The starting design is a nanobody that sits against a patch of loop and helix on a CoA-binding protein from a Crocitinomicaceae bacterium, using all three CDRs and part of its framework. All structures and binding effects described here are computed estimates, and none has been tested by experiment.

Target sequence: MNLAKKNTVLVLGASPNFNRYSYRAVTELNQQNYDVTAVGRRNGDINGIKIHQTIPTAQYDIITVYLNVQNQRLYEQKLIQLKPKRIILNPGAENPSFEKLAHKNGIEVIVACSLVMLSLRNFELKL

Starting nanobody: QVQLQESGGGLVQAGGSLRLSCAASGTISLIDSVGWYRQAPGKERELVAGILSSGGTHYADSVKSRFTISRDNAKNTVYLQMNSLKPEDTAVYYCAAKLIFREEPSYWGQGTQVTVSS

A model of the two together, with the target as the first chain:
């Protein structure tokens, strides 16, 4: 049985730690029927969603980032190459130079809390 | 301010069952998750099970299939059903509440002793 597919979302900086925002984000995205890919430093799973240590080859509509600027450096070129429709930089992930670079390449970047957007049901607004 | 009160601990023989309760009061609308932690003598406190305000659950590997966390919203109470208890489950069990926009528990109960005899 095939379910209708919602947008594909990459959570970059996912954690298997129950208390972390990124854990909650993966859980909430899955509960709202998004096609969720989790990528993080530590191996593990979040309620059956595997945490990959590298970004799987795929098309992502939205990438939500839970990495500080230093750890974002490893991914900035890849994020541009993936050309998602939107990148969300969560609190603590603000990166003005990357925001400029992504905008120059036609990628929308917003600084926002993904959990708030999910609770308000506006995660995909104007996508 | 959130207050948490645990109950339901006690002495039980191996293979037995207990149900722990964590009653929450105060400004509970800000709670994002409730977790059960345990601490045995000489050991670090560890997360045993958790439940998100959205209903998602989490279990430590050592208790999967034996323990079940649940919530009764009408009573503002989180339960930990502990089945097939083993002597190594002996510990003080704490409930803890994590607030929205925090990444560590902010409020803790005083704990309830669980002792599993062989």
């Amino acid at each position: 049985m095939n379910l209708a597919k919602k947008n594909t979302v990459l959570v970059l900086g996912a954690s298997p730690n129950f208390n972390r925002y990124s854990y909650r984000a993966v859980t909430e995205l899955n509960q709202q029927n998004y096609d969720v890919t989790a990528v993080g430093r530590r191996n593990g799973d979040i309620n059956g969603i595997k945490i990959h240590q590298t970004i799987p080859t795929a098309q992502y509509d939205i990438i939500t980032v839970y990495l500080n600027v230093q750890n974002q450096r490893l991914y900035e070129q890849k994020l541009i190459q993936l050309k998602p429709k939107r990148i969300i930089l969560n609190p603590g992930a603000e990166n003005p130079s990357f925001e400029k670079l992504a905008h120059k390449n036609g990628i929308e970047v917003i600084v926002a809390c993904s959990l708030v957007m999910l609770s308000l049901r506006n995660f995909e607004l104007k996508l | 301010q959130v207050q948490l009160q645990e109950s339901g601990g006690g002495l039980v023989q191996a293979g037995g069952s207990l149900r722990l309760s964590c009653a929450a009061s105060g400004t509970i609308s800000l709670i994002d998750s409730v977790g059960w932690y345990r601490q045995a003598p000489g050991k670090e406190r560890e997360l045993v099970a958790g439940i998100l305000s959205s209903g998602g659950t989490h279990y430590a590997d050592s208790v999967k299939s034996r323990f079940t966390i649940s919530r009764d919203n009408a009573k503002n109470t989180v339960y930990l059903q502990m089945n097939s208890l083993k002597p190594e489950d002996t510990a003080v069990y704490y409930c803890a509440a994590k607030l929205i926009f925090r990444e560590e528990p902010s409020y803790w109960g005083q704990g309830t002793q669980v002792t599993v005899s062989s």

Numbering is sequential along each chain, with no antibody scheme applied. The target's loop residue Phe18 nestles among binder Ser33, Leu47, Leu52 and His58, while its neighbor Asn19 hydrogen bonds to binder Tyr37 and rests against Lys98. CDR3 runs along target Arg20 and Tyr21. On the target helix, Arg24 meets CDR1 and CDR2, and CDR2 extends to Thr27 and Gln31.

Round 1 changes binder Phe101 to Met, and the predicted strength of binding shrinks. Both residues hydrogen bond to target Tyr21 through their backbone, so that contact does not explain the loss. The aromatic ring may help shape CDR3. The starting design remains the current lead.

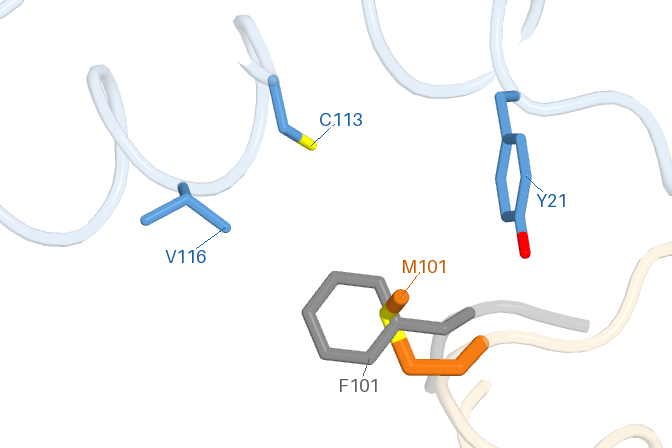
Phe101 to Met near target Tyr21, Cys113 and Val116, with the old side chain gray, the new one orange and target residues blue. Dashes in these pictures mark polar contacts in a single prediction; the text goes by what most predictions agree on, which may be fewer bonds.

Round 2 compares binder Lys98 to Arg with the current lead, and predicted binding is about equivalent. Where lysine rests against target Asn19, arginine adds hydrogen bonds to Asn19 and the Phe18 backbone, and the binder backbone gains bonds to target Arg24 and Asn47. Arginine also brings its positive charge close to Arg24, which may cancel those gains. Lys98 stays.

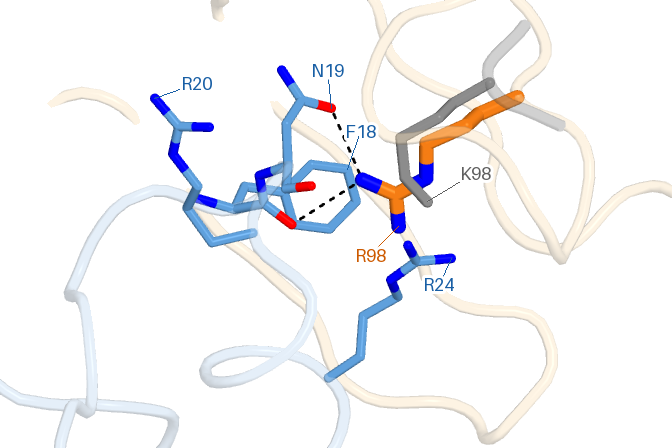
Lys98 to Arg beside target Phe18, Asn19, Arg20 and Arg24.

In round 3, changing binder His58 to Tyr is predicted to hurt binding severely. Histidine lies against target Phe18 and hydrogen bonds to Tyr23, whereas the variant cannot be placed reliably on the target. The longer tyrosine may not fit between these aromatic residues, and it is dropped.

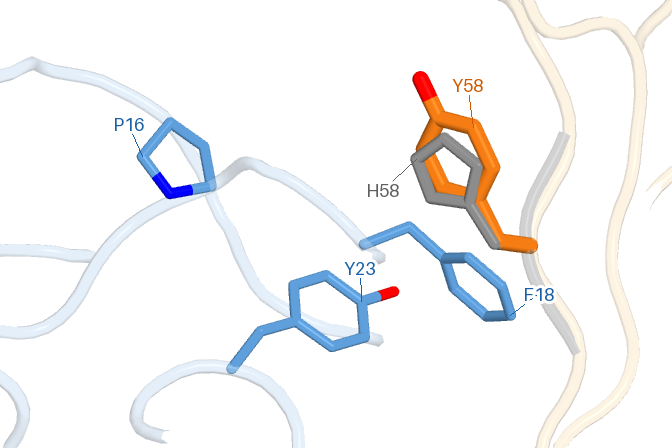
His58 to Tyr, laid onto the earlier design's pose, with target Pro16, Phe18 and Tyr23.

Round 4 places Ser54 to Thr in the current lead and leaves modeled binding about where it was. Serine hydrogen bonds to target Gln31, while threonine only grazes Arg24, Glu28 and Gln31. That bond seems to be worth little, as is common where water can replace a polar partner. Serine is retained.

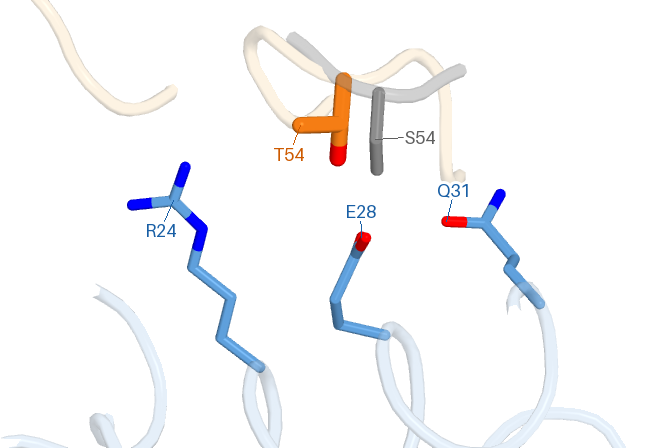
Ser54 to Thr near target Arg24, Glu28 and Gln31.

For round 5, the model suggests that binder Asp32 to Gly with Ser53 to Ile leaves affinity far lower than before. Both original residues engage target Arg24, by a salt bridge and a hydrogen bond respectively, and the variant has no dependable binding arrangement. Glycine may loosen CDR1, or isoleucine may crowd the arginine, but the effects cannot be separated. Neither is kept.

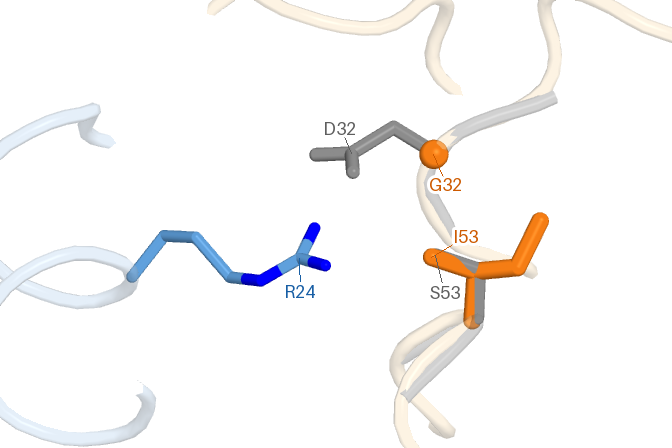
Asp32 to Gly and Ser53 to Ile, laid onto the earlier design's pose, with target Arg24.

Round 6 pairs binder Ile51 to Leu with Glu103 to Asp, which greatly weakens predicted affinity. Ile51 only brushes target Phe18, but Glu103 lies along Arg20 and Tyr21, forming a salt bridge to the former and a hydrogen bond to the backbone of the latter. The variant's placement is uncertain. Aspartate keeps the charge but may lack the reach, although the leucine could also contribute. Both are discarded.

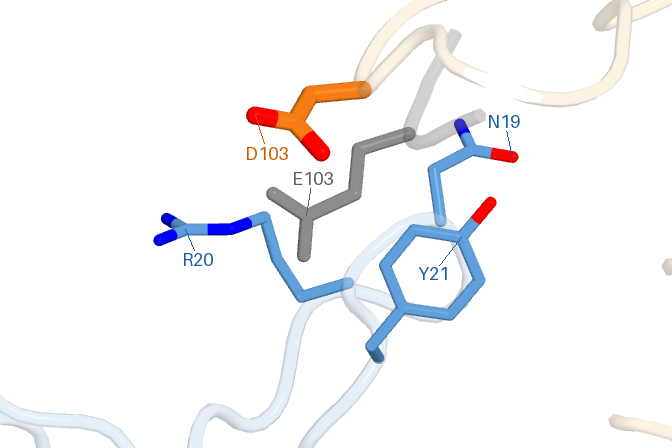
Glu103 to Asp with target Asn19, Arg20 and Tyr21.

With binder Lys98 to Thr in round 7, the predicted strength of binding grows. Threonine hydrogen bonds to target Asn19, which lysine simply leans on. Elsewhere, binder Asp32 settles against target Arg24, and the backbones of binder Thr57 and Ile100 bond to target Asn47 and Arg24 respectively. Arginine at position 98 makes similar bonds without a net gain, so the advantage plausibly comes from engaging Asn19 with no positive charge near Arg24. This variant becomes the current lead.

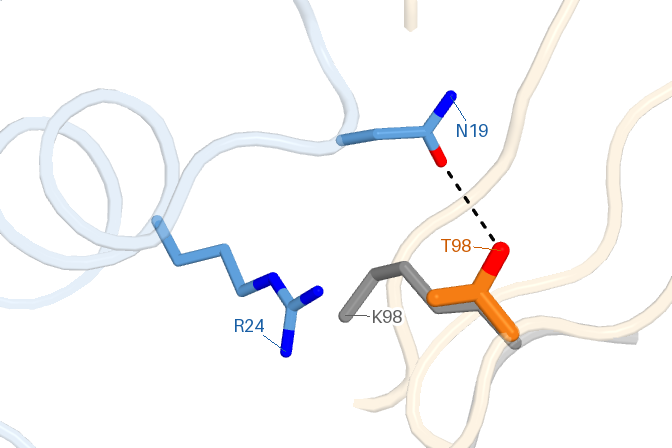
Lys98 to Thr beside target Asn19 and Arg24.

Round 8 sets binder Leu52 to Gln against this new lead, and the two are computed to bind about equally. Leucine touches target Phe18, Tyr23, Arg24 and Thr27, while glutamine keeps only Phe18. The contacts do not explain why the narrower footprint costs so little. Glutamine is not adopted.

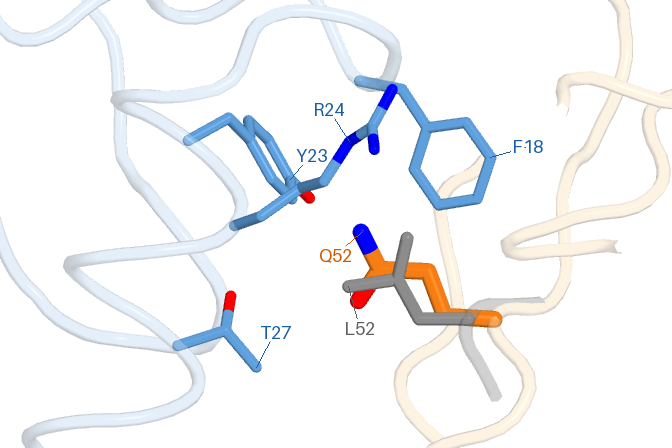
Leu52 to Gln among target Phe18, Tyr23, Arg24 and Thr27.

In round 9, the combination of binder His58 to Tyr and Glu103 to Asp hurts predicted binding badly. It alters both the contact with target Phe18 and Tyr23 and the salt bridge to Arg20, and no convincing complex emerges. Tyr58 causes a large loss alone in round 3, so this says little more about Asp103. The current lead stands.

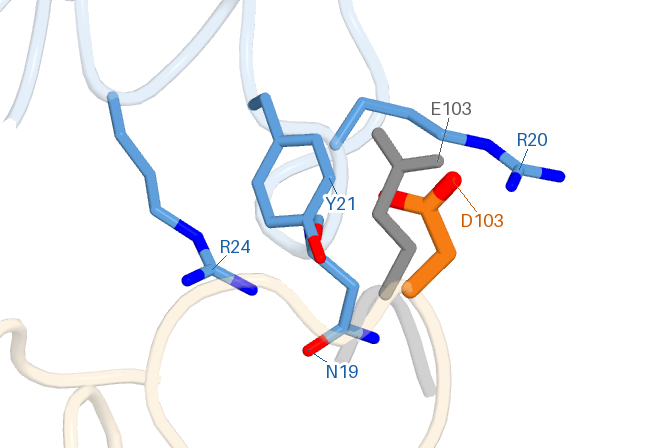
Glu103 to Asp, laid onto the earlier design's pose, with target Asn19, Arg20, Tyr21 and Arg24.

Round 10 puts Val34 to Ile and Leu52 to Met into the current lead, shifting modeled binding favorably. Position 34 hardly reaches target Phe18 with either side chain. Met52 keeps leucine's contacts with target Phe18, Arg24 and Thr27 but loses Tyr23, so added contacts do not account for the gain. Flexible methionine may fit the surface more comfortably, or isoleucine may support the binder from within. Neither can take sole credit, and both are carried forward.

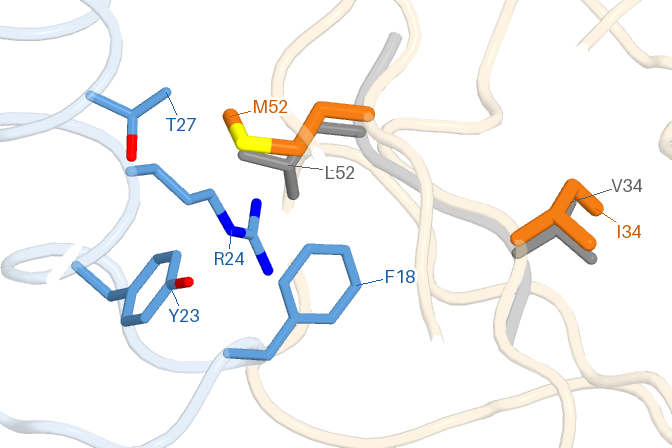
Val34 to Ile and Leu52 to Met with target Phe18, Tyr23, Arg24 and Thr27.

In round 11, the model suggests that binder Asp32 to Ala leaves affinity higher than before. Aspartate presses against target Arg24 and forms a salt bridge, whereas alanine scarcely meets it, so the contacts alone would suggest a loss. One possibility is that the bridge does not repay the cost of stripping water from the carboxylate. Alanine also restrains the backbone more than the glycine of round 5, though the accompanying Ile53 clouds that comparison. Ala32 joins the current lead.

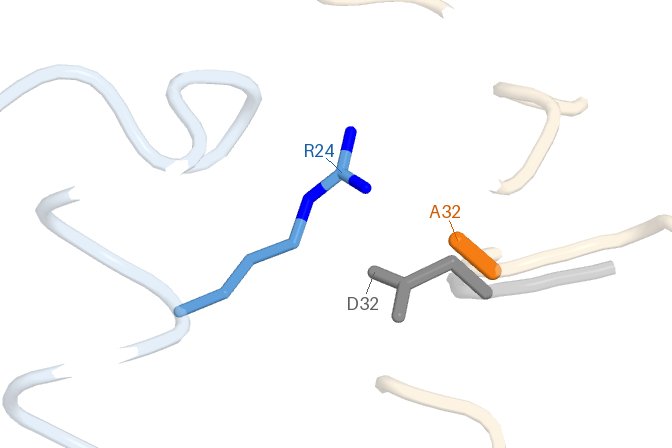
Asp32 to Ala beside target Arg24.

Round 12, binder Gly56 to Asp, weakens predicted affinity. Glycine skims target Thr27 and Gln31. Aspartate makes fuller contact with Thr27, and binder Met52 reaches target Tyr23, but hydrogen bonds are lost from the binder's Thr57 backbone to target Asn47 and from Ser54 to target Glu28, its partner in the current lead. A side chain here may distort the CDR2 turn, and glycine stays.

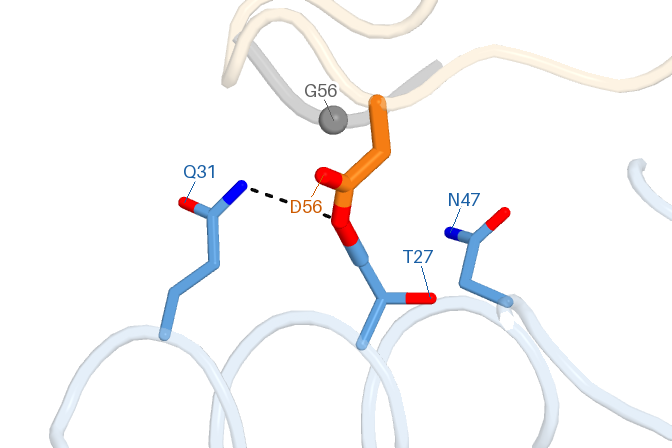
Gly56 to Asp near target Thr27, Gln31 and Asn47.

For the round 13 variant, binder Ile34 to Trp with Glu103 to Leu, the expected strength of binding shrinks sharply. The model finds no trustworthy placement for it. Leucine cannot reproduce glutamate's salt bridge to target Arg20 or its bond to the Tyr21 backbone. Ile34 has little contact with the target, but tryptophan could overfill the nanobody's interior. Either could be responsible, and neither is kept.

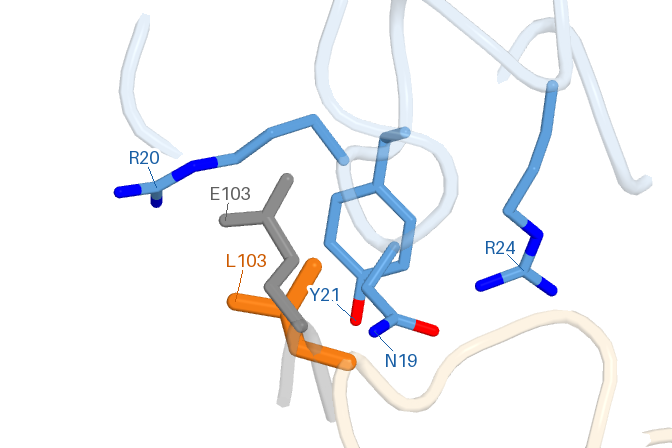
Glu103 to Leu with target Asn19, Arg20, Tyr21 and Arg24.

Round 14 compares binder Gly55 to Leu plus Pro105 to Lys with the current lead, and predicted binding is far worse. The original residues only graze target Gln31 and Asn19 respectively, and the variant's position is unresolved, so contacts offer little explanation. Leucine may crowd the target helix, or lysine may relax CDR3 while adding positive charge near an arginine-bearing patch. The pair is set aside.

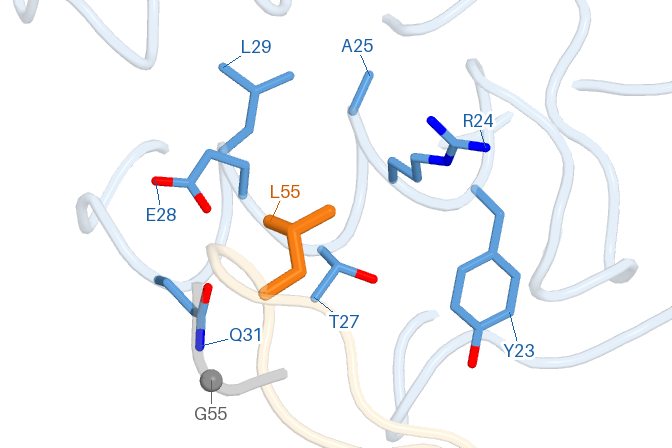
Gly55 to Leu, laid onto the earlier design's pose, with target residues including Arg24, Thr27, Glu28 and Gln31.

In round 15, changing binder Gly50 to Ile hurts modeled binding greatly. Glycine makes only glancing contact with target Phe18, and the variant yields no credible bound arrangement. The absence of a side chain probably leaves room for the phenyl ring, which a branched residue would obstruct. Gly50 is retained.

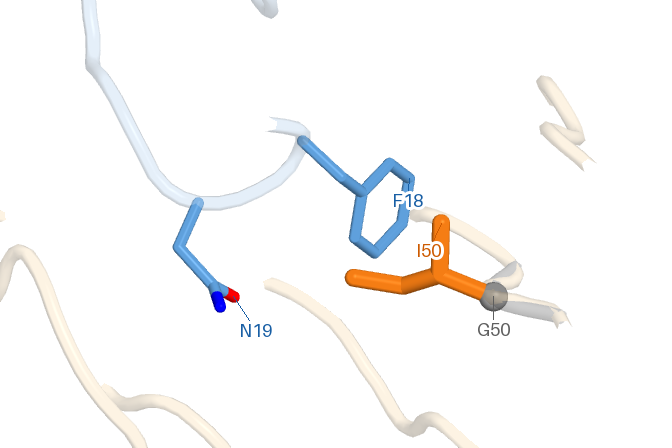
Gly50 to Ile, laid onto the earlier design's pose, with target Phe18 and Asn19.

Round 16 introduces Gly55 to Asn and Glu104 to Tyr into the current lead, leaving predicted binding about where it was. Before and after, these positions sit at the fringe of target Gln31 and Asn19 respectively. Position 55 therefore does not seem to require glycine, nor position 104 a negative charge. The lead is unchanged.

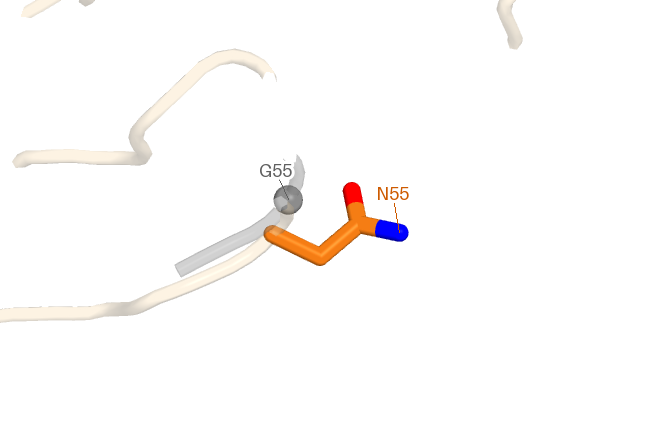
Gly55 to Asn, with no target residue close enough to be drawn.

For round 17, the model suggests that binder Ser33 to Thr with Gly50 to Asn leaves affinity much lower. Ser33 lies against target Phe18, whereas threonine only brushes Arg24, and Asn50 meets Phe18 as faintly as glycine does. Binder Glu103 gains contact with target Asn19, but Tyr37 loses its bond to that residue, Met52 leaves target Phe18, and His58 no longer rests against target Tyr23. Crowding around Phe18 would fit both this result and round 15, though neither substitution is isolated here. Both are dropped.

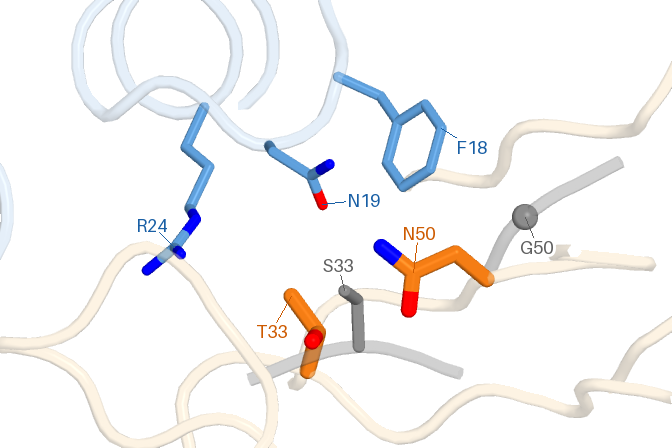
Ser33 to Thr and Gly50 to Asn with target Phe18, Asn19 and Arg24.

Round 18 combines binder Thr57 to Leu and His58 to Gln, which weakens computed affinity. Leu57 lacks the backbone bond to target Asn47. Gln58 still touches target Phe18 and bonds to the backbones of Pro16 and Phe18, but gives up Tyr23. Nearby, binder Met52 trades target Phe18 for Tyr23, Ser54 trades Glu28 for a backbone bond to Gln31, and Ser33 gains a bond to Asn19. The new polar contacts apparently do not make up for the old arrangement, and the pair is not adopted.

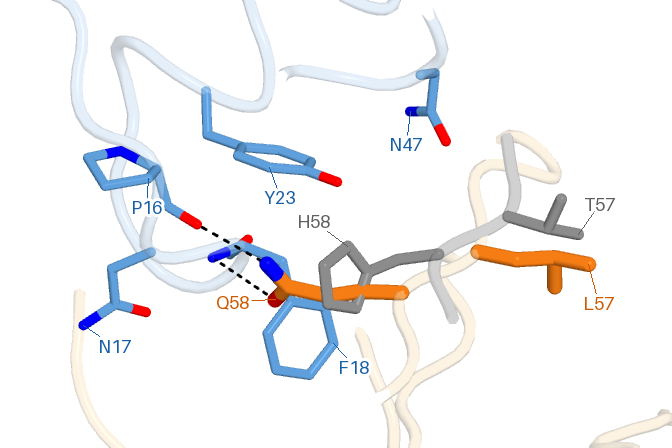
Thr57 to Leu and His58 to Gln with target Pro16, Asn17, Phe18, Tyr23 and Asn47.

The best design overall is the lead from round 11, carrying Asp32 to Ala, Val34 to Ile, Leu52 to Met and Lys98 to Thr. It is predicted to bind far better than the starting nanobody, and its interface is modeled with confidence.

Final nanobody: QVQLQESGGGLVQAGGSLRLSCAASGTISLIASIGWYRQAPGKERELVAGIMSSGGTHYADSVKSRFTISRDNAKNTVYLQMNSLKPEDTAVYYCAATLIFREEPSYWGQGTQVTVSS

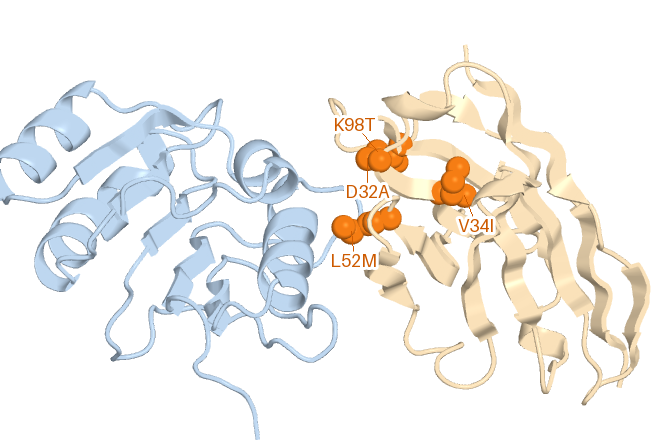
The whole final complex, with the target pale blue, the binder pale orange and the side chains that differ from the start as orange spheres.

The predictions favor a binder that surrounds target Phe18 without crowding it. Small residues at binder Ser33 and Gly50 appear to leave room, while Leu47, Met52 and His58 supply the packing. Histidine suits position 58, where it also hydrogen bonds to target Tyr23, and methionine at 52 is favored together with isoleucine at 34. Target Asn19 is best served by neutral hydrogen-bonding partners, binder Tyr37 and Thr98. Along target Arg20 and Tyr21, the preferred binder residues are phenylalanine at 101 and glutamate at 103, although Glu103 is only ever replaced alongside another substitution. The backbone of binder Ile100 through Arg102 holds target Tyr21 and Arg24, and that of Thr57 holds Asn47, so loop shape probably matters as well.

The predictions argue against bulk at binder position 50, tyrosine at 58 and aspartate at 56, and they prefer threonine to a positive charge at 98. Modest changes at 54 and the pair tried at 55 and 104 are tolerated but offer no gain. Target Arg24 does not appear to need a salt bridge: the favored arrangement is a small alanine at binder position 32, with Met52 alongside the arginine and the CDR3 backbone supplying its hydrogen bonds.